# Mutating a nanobody against a ParE toxin

The target was the ParE toxin of the type II toxin-antitoxin system parDE, from an unclassified Butyrivibrio.

Target sequence: MNVFEVKATTQAEEQIREIAYHISVTLQAPDAAAAMLDDLDEAFETISKNPERQFLVEEEPWHSEGVRKIKVKNYLVYFWIDIEHAAVQVTGVCYAKRDQKKFLSKMDLH

Starting nanobody, numbered sequentially along the chain: QVQLQESGGGLVQAGGSLRLSCAASGISLKYFNGAWYRQTPGKQRERIAIITKDGNTNYVDSVKGRFTISRDDAKNTMYLQMNSLIPEDTAVYYCNLEYDGPRLFVEFWGRGTQVTVSS

Co-folded model of the target and the binder:
């Protein structure tokens, strides 16, 4: 079984921290913030092992760029596969009901 | 914003003691491992003490037996008790919280507090 190293862009890392802050403080649910981190970790494990099984983003230019997504409860994780380095680059993490076209338009790939 | 605020640093004579505090806001400490790092000018930041969310501790040899890390999850605060201080302990001390899963790593840093040990 090929196992890919999971990396995240600086932007994606900040998005994870912002979601954790929002759940913990704004929603007053620190237990749910910790659960979200566990869910993301499980999703990262899934894309480490089976990244090619995840659907490509349909919108261009991300489809042609090879950007994929995995749904994690109420969140989407965007990534692409760096075959040369045997790695998965996570580029975005966001609430799934957010305007995804707007989110993608501001997403850093590197 | 998640904030980690250190306090308790300052100037102390060799052989003295200080207690550093790290107050977390915007996140609940109990779900994270805690750590103290220190940095002297021109050197890399070094982890000197860790306390897991389950309460297990570990120290680098240079502070073992002199420093004690602890946590009070109810107060959302982590501590470093520093005894038998020597001039070599002079550094900026940073608190750190981390989520360290098999694939996901998330950390938060404090701004740092200066500790100066005079001979």
């Amino acid at each position: 079984m090929n196992v890919f190293e999971v990396k995240a862009t600086t932007q994606a890392e900040e998005q994870i921290r912002e979601i954790a802050y929002h759940i913990s403080v704004t929603l007053q649910a620190p237990d749910a913030a910790a659960a979200m981190l566990d869910d993301l970790d499980e999703a990262f494990e899934t894309i480490s092992k089976n990244p090619e099984r995840q659907f490509l983003v349909e919108e261009e230019p991300w489809h042609s760029e090879g950007v994929r997504k995995i749904k994690v409860k109420n969140y989407l994780v965007y990534f692409w596969i760096d075959i040369e380095h045997a790695a998965v680059q996570v580029t975005g993490v966001c609430y799934a009901k957010r305007d995804q076209k707007k989110f993608l338009s501001k997403m850093d790939l590197h | 914003q998640v904030q980690l605020q250190e306090s308790g640093g300052g100037l102390v004579q060799a052989g003295g003691s200080l207690r550093l505090s790290c107050a977390a806001s915007g996140i609940s400490l109990k779900y994270f491992n805690g750590a103290w790092y220190r940095q002297t000018p021109g050197k890399q930041r070094e982890r000197i003490a860790i306390i897991t969310k389950d309460g297990n501790t570990n120290y680098v040899d240079s502070v073992k037996g002199r420093f004690t890390i602890s946590r009070d999850d109810a107060k959302n605060t982590m501590y470093l008790q520093m005894n038998s201080l020597i001039p070599e302990d002079t550094a900026v001390y940073y608190c750190n919280l981390e989520y360290d899963g098999p694939r996901l790593f998330v950390e938060f840093w404090g701004r740092g507090t200066q500790v100066t040990v005079s001979s």

All structures and outcomes here came from computation rather than measurement, and real binding may differ.

1. Introducing S28A, L29I and F32Y in CDR1 left predicted binding about level, so the starting design remained the parent, the best design so far. Tyr32 lay against the target's Leu37 just as the phenylalanine had, its hydroxyl finding no partner across the interface. Ala28 only grazed the target's Pro30, and position 29 stayed out of contact. The binder's Ile27 lost its contact with Ala20.

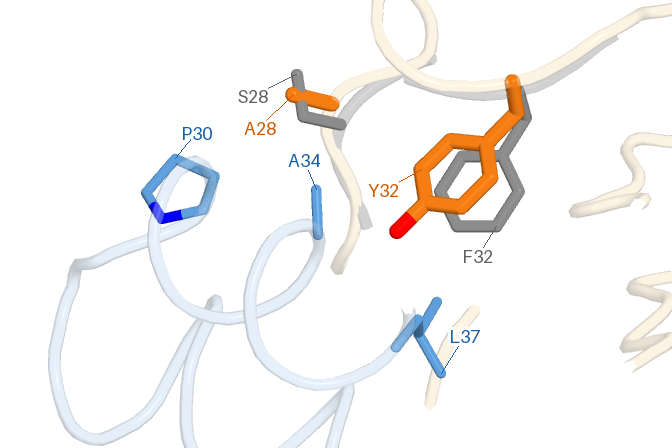
F32Y and S28A near the target's Pro30, Ala34 and Leu37, with old side chains in gray, new ones in orange and target residues in blue. These views use one predicted model apiece and draw its polar contacts as dashes; a bond that most other predictions lack is treated as absent in the text.

2. The predicted affinity of the CDR3 variant R103L, L104W, V106T came out far behind the parent's. In the parent, Arg103 lay along the target's Phe44, formed a salt bridge with Glu45 and hydrogen-bonded to Ser48, while Leu104 nestled against Leu37, Asp41 and Phe44. The variant could not be placed reliably, so it had no contacts to read. Lost charge, the bulky tryptophan and the more polar threonine could each have contributed.

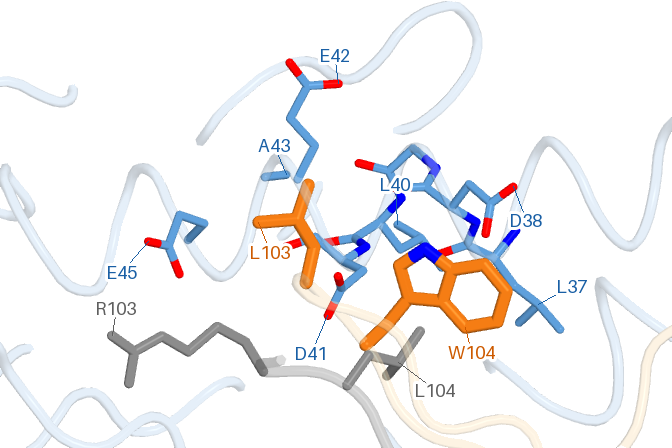
R103L and L104W, overlaid on the parent's pose, beside the target's Leu37, Leu40, Asp41 and Glu45.

3. With V106I and E107Q installed in CDR3, the nanobody was predicted to be a better binder, and it became the parent. Val106 had rested only on the target's Arg17, whereas the longer isoleucine also reached Glu13 and Ile16. Glu107 had merely brushed Arg17, but Gln107 made a backbone hydrogen bond to it. Fuller packing and the new bond plausibly outweighed the loss of the Ile27 contact with Ala20, though their shares could not be separated.

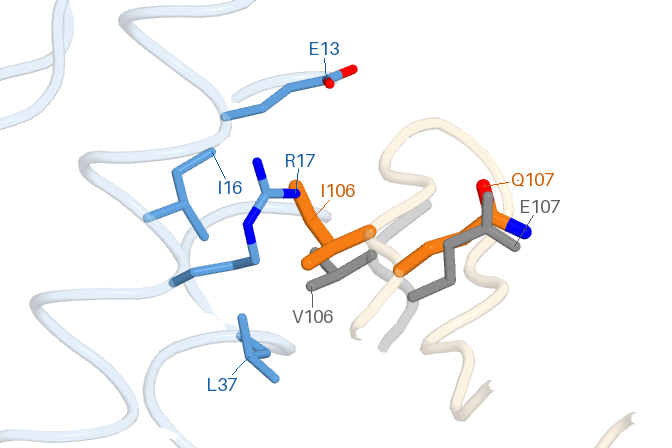
V106I and E107Q with the target's Glu13, Ile16, Arg17 and Leu37.

4. After L104M and F108V, the model showed a large loss of affinity relative to the parent. Met104 kept the leucine's contacts and added the target's Leu40. Val108, however, hardly reached Arg17, against which the phenylalanine had lain, and the binder's Gln1 lost its backbone hydrogen bond to Tyr21. An aromatic face suits an arginine side chain, so removing it was a likely cost, although the flexible methionine may have cost something too.

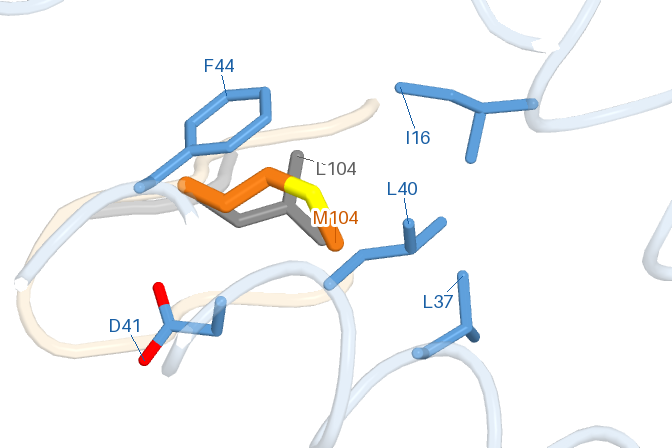
L104M among the target's Ile16, Leu37, Leu40, Asp41 and Phe44.

5. Combining G26T in CDR1 with R103Y and L104F gave much looser predicted binding. Thr26 met the target's Val25, and Tyr103 added Val6 but gave up the salt bridge to Glu45. Phe104 reached Ile16 and Leu40 as well, yet lost its backbone hydrogen bond to Asp41. The binder's Gln107 also lost its bond to Arg17, and the N-terminal contacts with Tyr21 rearranged. The larger side chains seemed to buy packing at the expense of polar interactions.

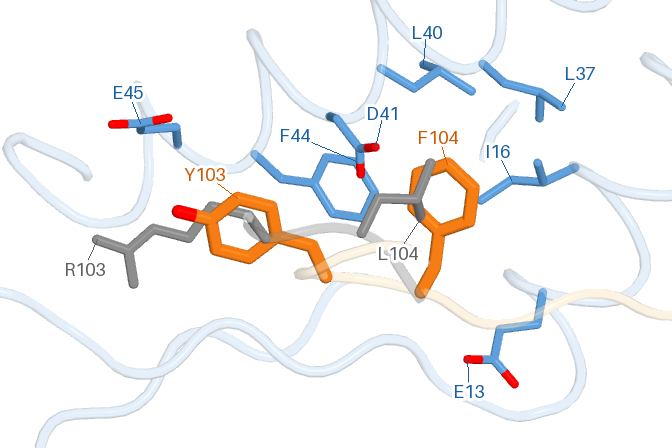
R103Y and L104F with the target's Ile16, Leu37, Leu40, Asp41, Phe44 and Glu45.

6. The S28D, G101R, R103Q variant came out behind the parent in predicted affinity. Arg101 formed a new salt bridge with the target's Asp38, but Gln103, though still lying along Phe44 and Glu45, could not replace the ion pair with Glu45. Asp28 met Pro30 while bringing its negative charge near the target's Asp31. That repulsion and the lost ion pair may have outweighed the new bridge.

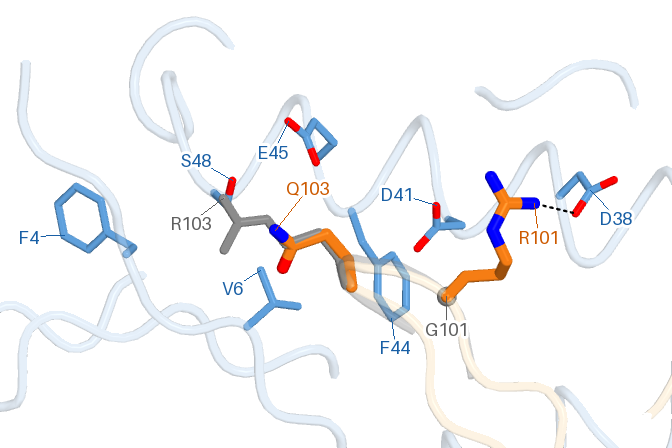
R103Q and G101R with the target's Asp38, Asp41, Phe44, Glu45 and Ser48.

7. With Y31N and F32V in CDR1, the nanobody was modelled as a far weaker binder. Tyr31 had lain against the target's Asp31 and Ala34 and hydrogen-bonded to the aspartate, whereas asparagine kept only Ala34. Val32 fell short of Leu37, which the phenylalanine had covered. The smaller side chains were probably unable to span the gap to this helix.

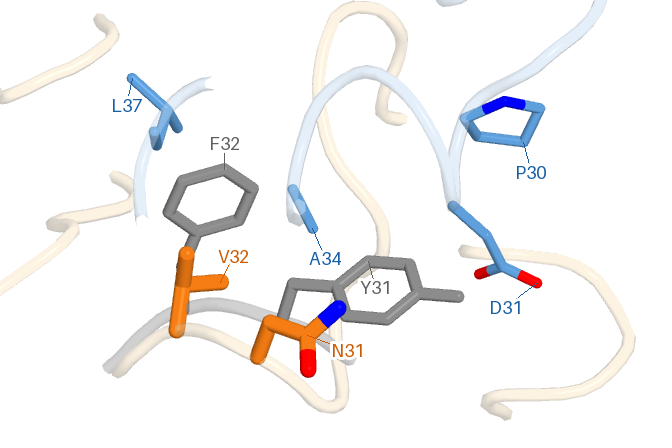
Y31N and F32V facing the target's Pro30, Asp31, Ala34 and Leu37.

8. After G26K and Y99H, predicted affinity fell far below the parent's. In CDR3, Tyr99 had covered the target's Leu37 and Asp41 and hydrogen-bonded to Asp38, but the shorter histidine retained only Leu37. Lys26 touched Val25 without finding a charged partner, and the binder's Ile106 slipped off Arg17. Losing the tyrosine's reach and hydroxyl was a reasonable explanation, though the glycine mutation could have shared the blame.

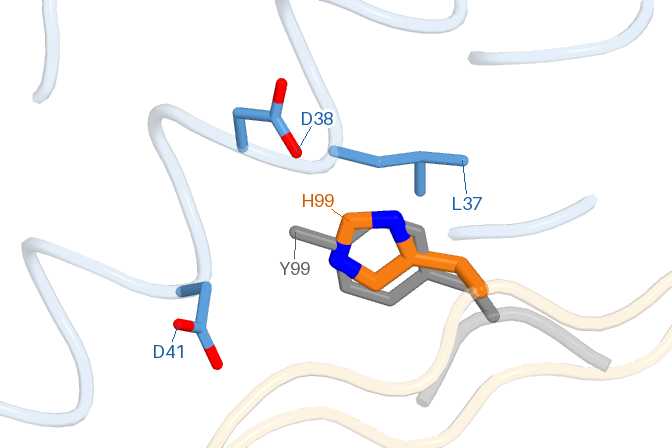
Y99H beside the target's Leu37, Asp38 and Asp41.

9. Introducing P102K and F108H loosened predicted binding greatly. Lys102 gained a backbone hydrogen bond to the target's Asp41, which the proline had only skimmed, and His108 still lay against Arg17. The contacts did not explain so large a drop. Histidine's smaller, more polar ring may have been a poorer partner for the arginine, or removing proline may have slackened the loop.

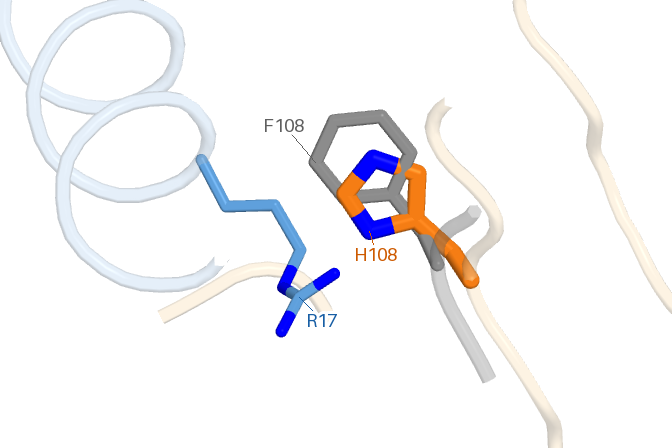
F108H next to the target's Arg17.

10. Set against the parent, the I27T, R103H variant came out behind in computed affinity. His103 stayed along the target's Phe44 and Glu45, but offered a hydrogen bond in place of the salt bridge and no longer reached Ser48. Thr27, like the isoleucine, was marginal to the interface. The binder's Gln1 and Val2 also let go of Tyr21, and Gln107 lost its bond to Arg17, so the cost may have been spread across several sites.

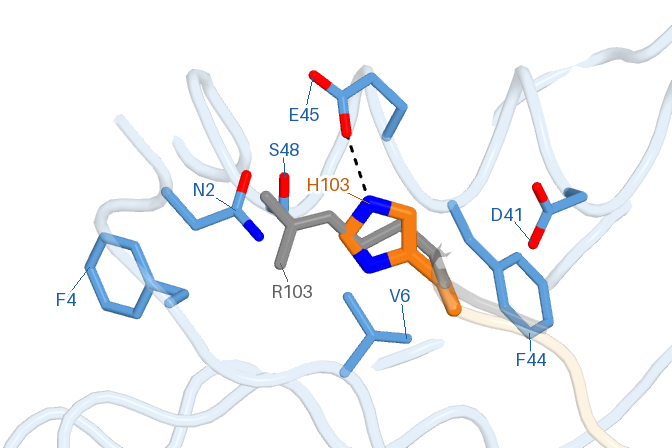
R103H with the target's Asp41, Phe44, Glu45 and Ser48.

11. With P102R and L104I installed, the nanobody was predicted to be an inferior binder. Arg102 gained both a salt bridge and a backbone hydrogen bond to the target's Asp41. Ile104 exchanged Leu37 for Leu40, and the binder's Arg103 drew away from Ser48. Isoleucine branches closer to the backbone than leucine and perhaps fitted this hydrophobic patch less well. The extra ion pair was not enough to rescue the variant.

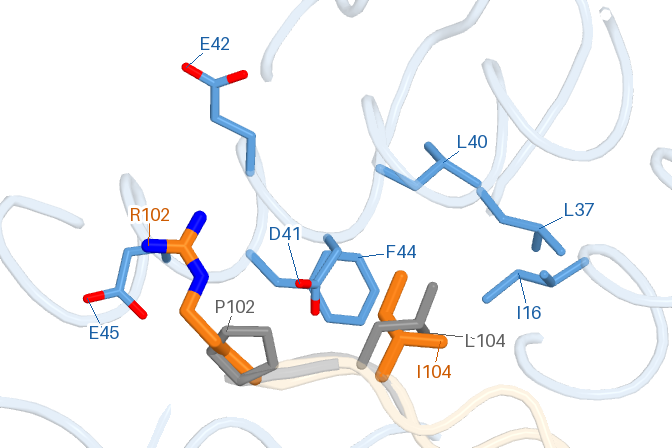
L104I and P102R with the target's Leu37, Leu40, Asp41 and Phe44.

12. After D100K and F105L in CDR3, the model showed a gain in affinity, and this variant became the parent. Neither new side chain made a lasting contact with the target, and of the old pair only Phe105 had even grazed it, at Glu13. The contacts therefore gave no explanation. Swapping an acid for a base might have helped at long range, near the target's Asp38, Asp41 and Glu45, or the loop's conformation might have benefited.

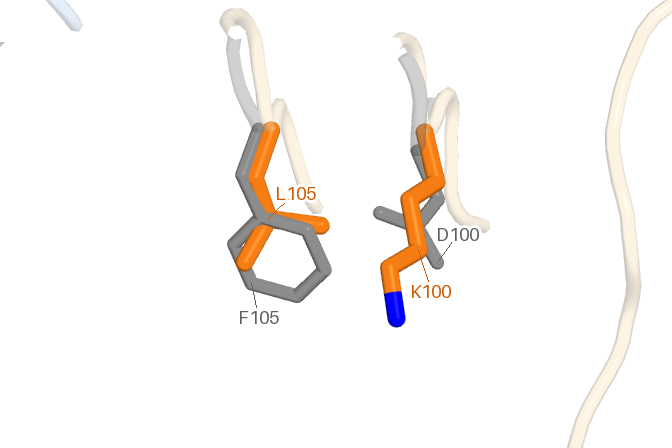
F105L and D100K, with no target residue near enough to be drawn.

13. Introducing G26Y, S28L and Y31D in CDR1 gave looser predicted binding. Tyr26 spread over the target's Tyr21, Ser24 and Val25, and Leu28 met Pro30. At binder position 31, however, aspartate lost the tyrosine's hydrogen bond and Pro30 contact and sat near the target's own Asp31. Although the binder's Lys30 now paired with that target aspartate, trading an aromatic ring for a repelling charge probably hurt.

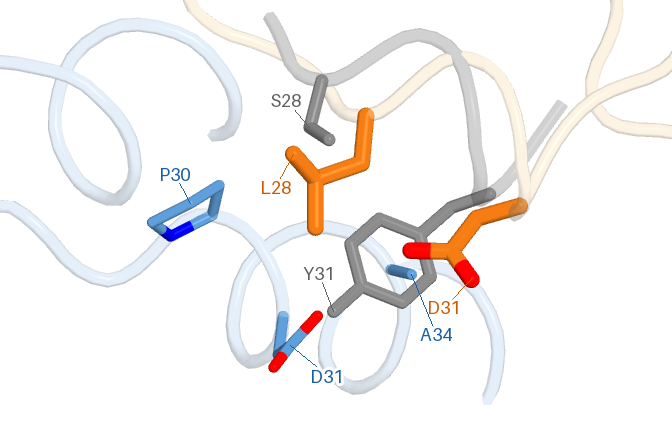
Y31D and S28L facing the target's Pro30, Asp31 and Ala34.

14. The G26F, G101D variant came out far behind the parent in predicted affinity, and it docked in a different pose. The glycines had sat lightly by the target's Tyr21, Ser24 and Val25 and by Asp41, respectively. Now Phe26 just skimmed Gln28, and Asp101 just skimmed Ala34. An acid at 101 may have been unwelcome near the target's Asp38 and Asp41, and either glycine may have been needed for backbone freedom.

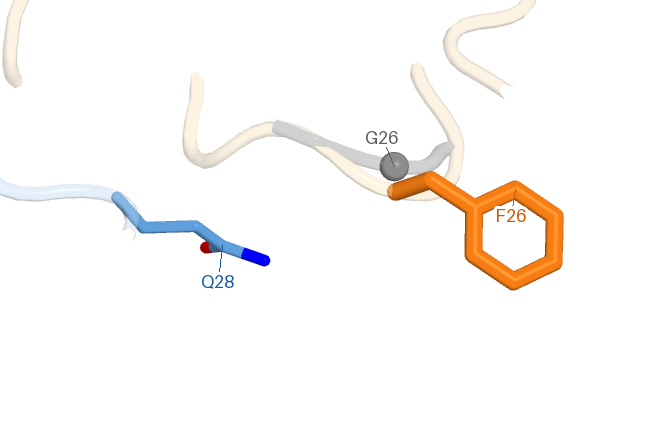
G26F near the target's Gln28, with the parent overlaid on the new pose.

15. With L29I, F32Y and G34A in CDR1, the nanobody was predicted to be a superior binder and became the parent. Tyr32 kept the contact with the target's Leu37, while Ile29 and Ala34 stayed off the interface. The binder's Tyr31 actually lost its hydrogen bond and Ile106 left Arg17, so contacts did not account for the gain. L29I and F32Y had been part of the neutral first step, which hinted that G34A steadied the loop's base, but the parent and position 28 also differed there.

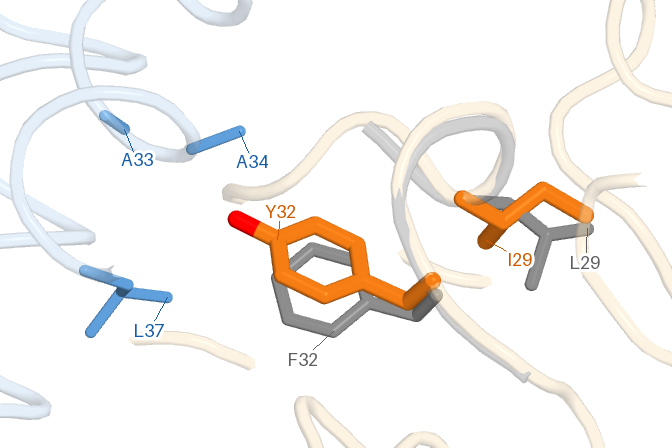
F32Y and L29I near the target's Ala33, Ala34 and Leu37.

16. After L104V and F108Y, predicted affinity dropped sharply, and the model found no trustworthy arrangement for the complex. Valine may have been too short to bridge the target's Leu37 and Phe44 as leucine had, and the added hydroxyl at 108 may have disturbed the fit against Arg17. Without a pose, neither idea could be checked.

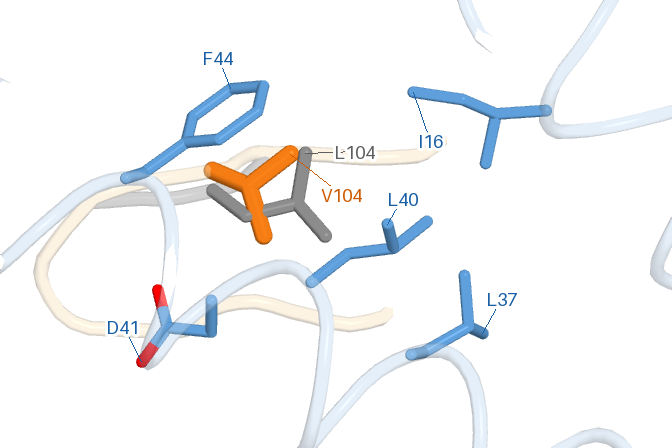
L104V, overlaid on the parent's pose, among the target's Ile16, Leu37, Leu40, Asp41 and Phe44.

17. Introducing Y32H and P102V weakened predicted binding. His32 scarcely reached the target's Leu37, suggesting again that a large aromatic ring suited this spot. Val102 gained a backbone hydrogen bond to Asp41, and the binder's Tyr31 recovered its own hydrogen bond. Against that, Ser28 and Tyr31 both left the target's Pro30, and Arg103 lost its salt bridge to Glu45.

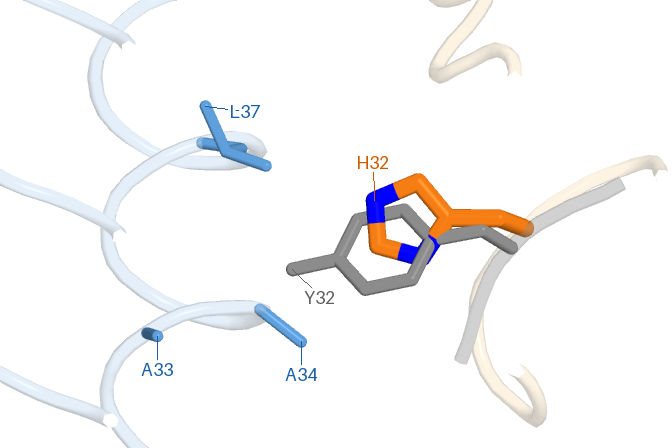
Y32H beside the target's Ala33, Ala34 and Leu37.

18. The P102E, R103Y variant came out about even with the parent in predicted affinity and was not kept. Tyr103 lacked the arginine's salt bridge and its hydrogen bond to Ser48, but preserved the backbone bond to the target's Asp41 and the packing along Phe44, Glu45 and Ser48. Glu102 added a backbone bond to Asp41. The salt bridge was thus apparently dispensable in this combination, and the tyrosine was unlikely to have been the sole trouble in step 5.

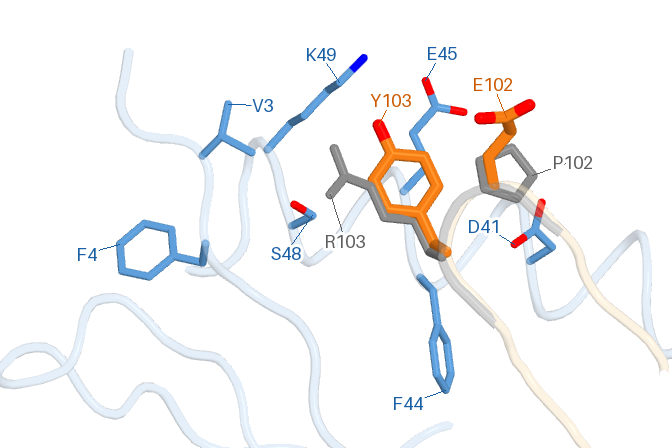
R103Y and P102E with the target's Asp41, Phe44, Glu45 and Ser48.

The best design was the one from step 15, carrying L29I, F32Y, G34A, D100K, F105L, V106I and E107Q. It was predicted to bind far better than the start, with a confidently modelled interface.

Final sequence: QVQLQESGGGLVQAGGSLRLSCAASGISIKYYNAAWYRQTPGKQRERIAIITKDGNTNYVDSVKGRFTISRDDAKNTMYLQMNSLIPEDTAVYYCNLEYKGPRLLIQFWGRGTQVTVSS

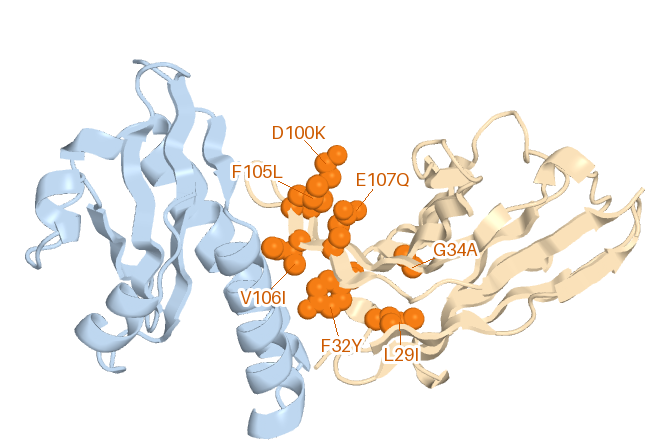
The final complex, with the target in pale blue, the binder in pale orange and side chains that differ from the start as orange spheres.

For this target, the predictions favored a CDR3 that covered the hydrophobic Leu37 and Phe44 while bonding to the acids around them. That meant binder Tyr99 reaching Asp38, Leu104 against Leu37 and Phe44, and backbone bonds from 103 and 104 to Asp41. Position 103 suited a long side chain extending to Ser48, with arginine also pairing with Glu45 and tyrosine tolerated alongside Glu102. On the neighboring target helix, the favored set was binder Ile106 against Glu13 and Ile16, with the Gln107 backbone and Phe108 ring at Arg17. CDR1 did best with large aromatics, Tyr31 over the target's Pro30, Asp31 and Ala34, and Tyr32 or Phe32 on Leu37. Mutations away from direct contact, including D100K and G34A, also featured in the predicted gains.

The predictions argued against shrinking the aromatics at 31, 32 and 99, or placing acids near the target's Asp31. Every variant that replaced the binder's Gly26, Gly101, Leu104 or Phe108 also fared worse, although each carried other mutations too. Extra contacts or a new salt bridge generally did not pay in the model when established ones were lost along the way.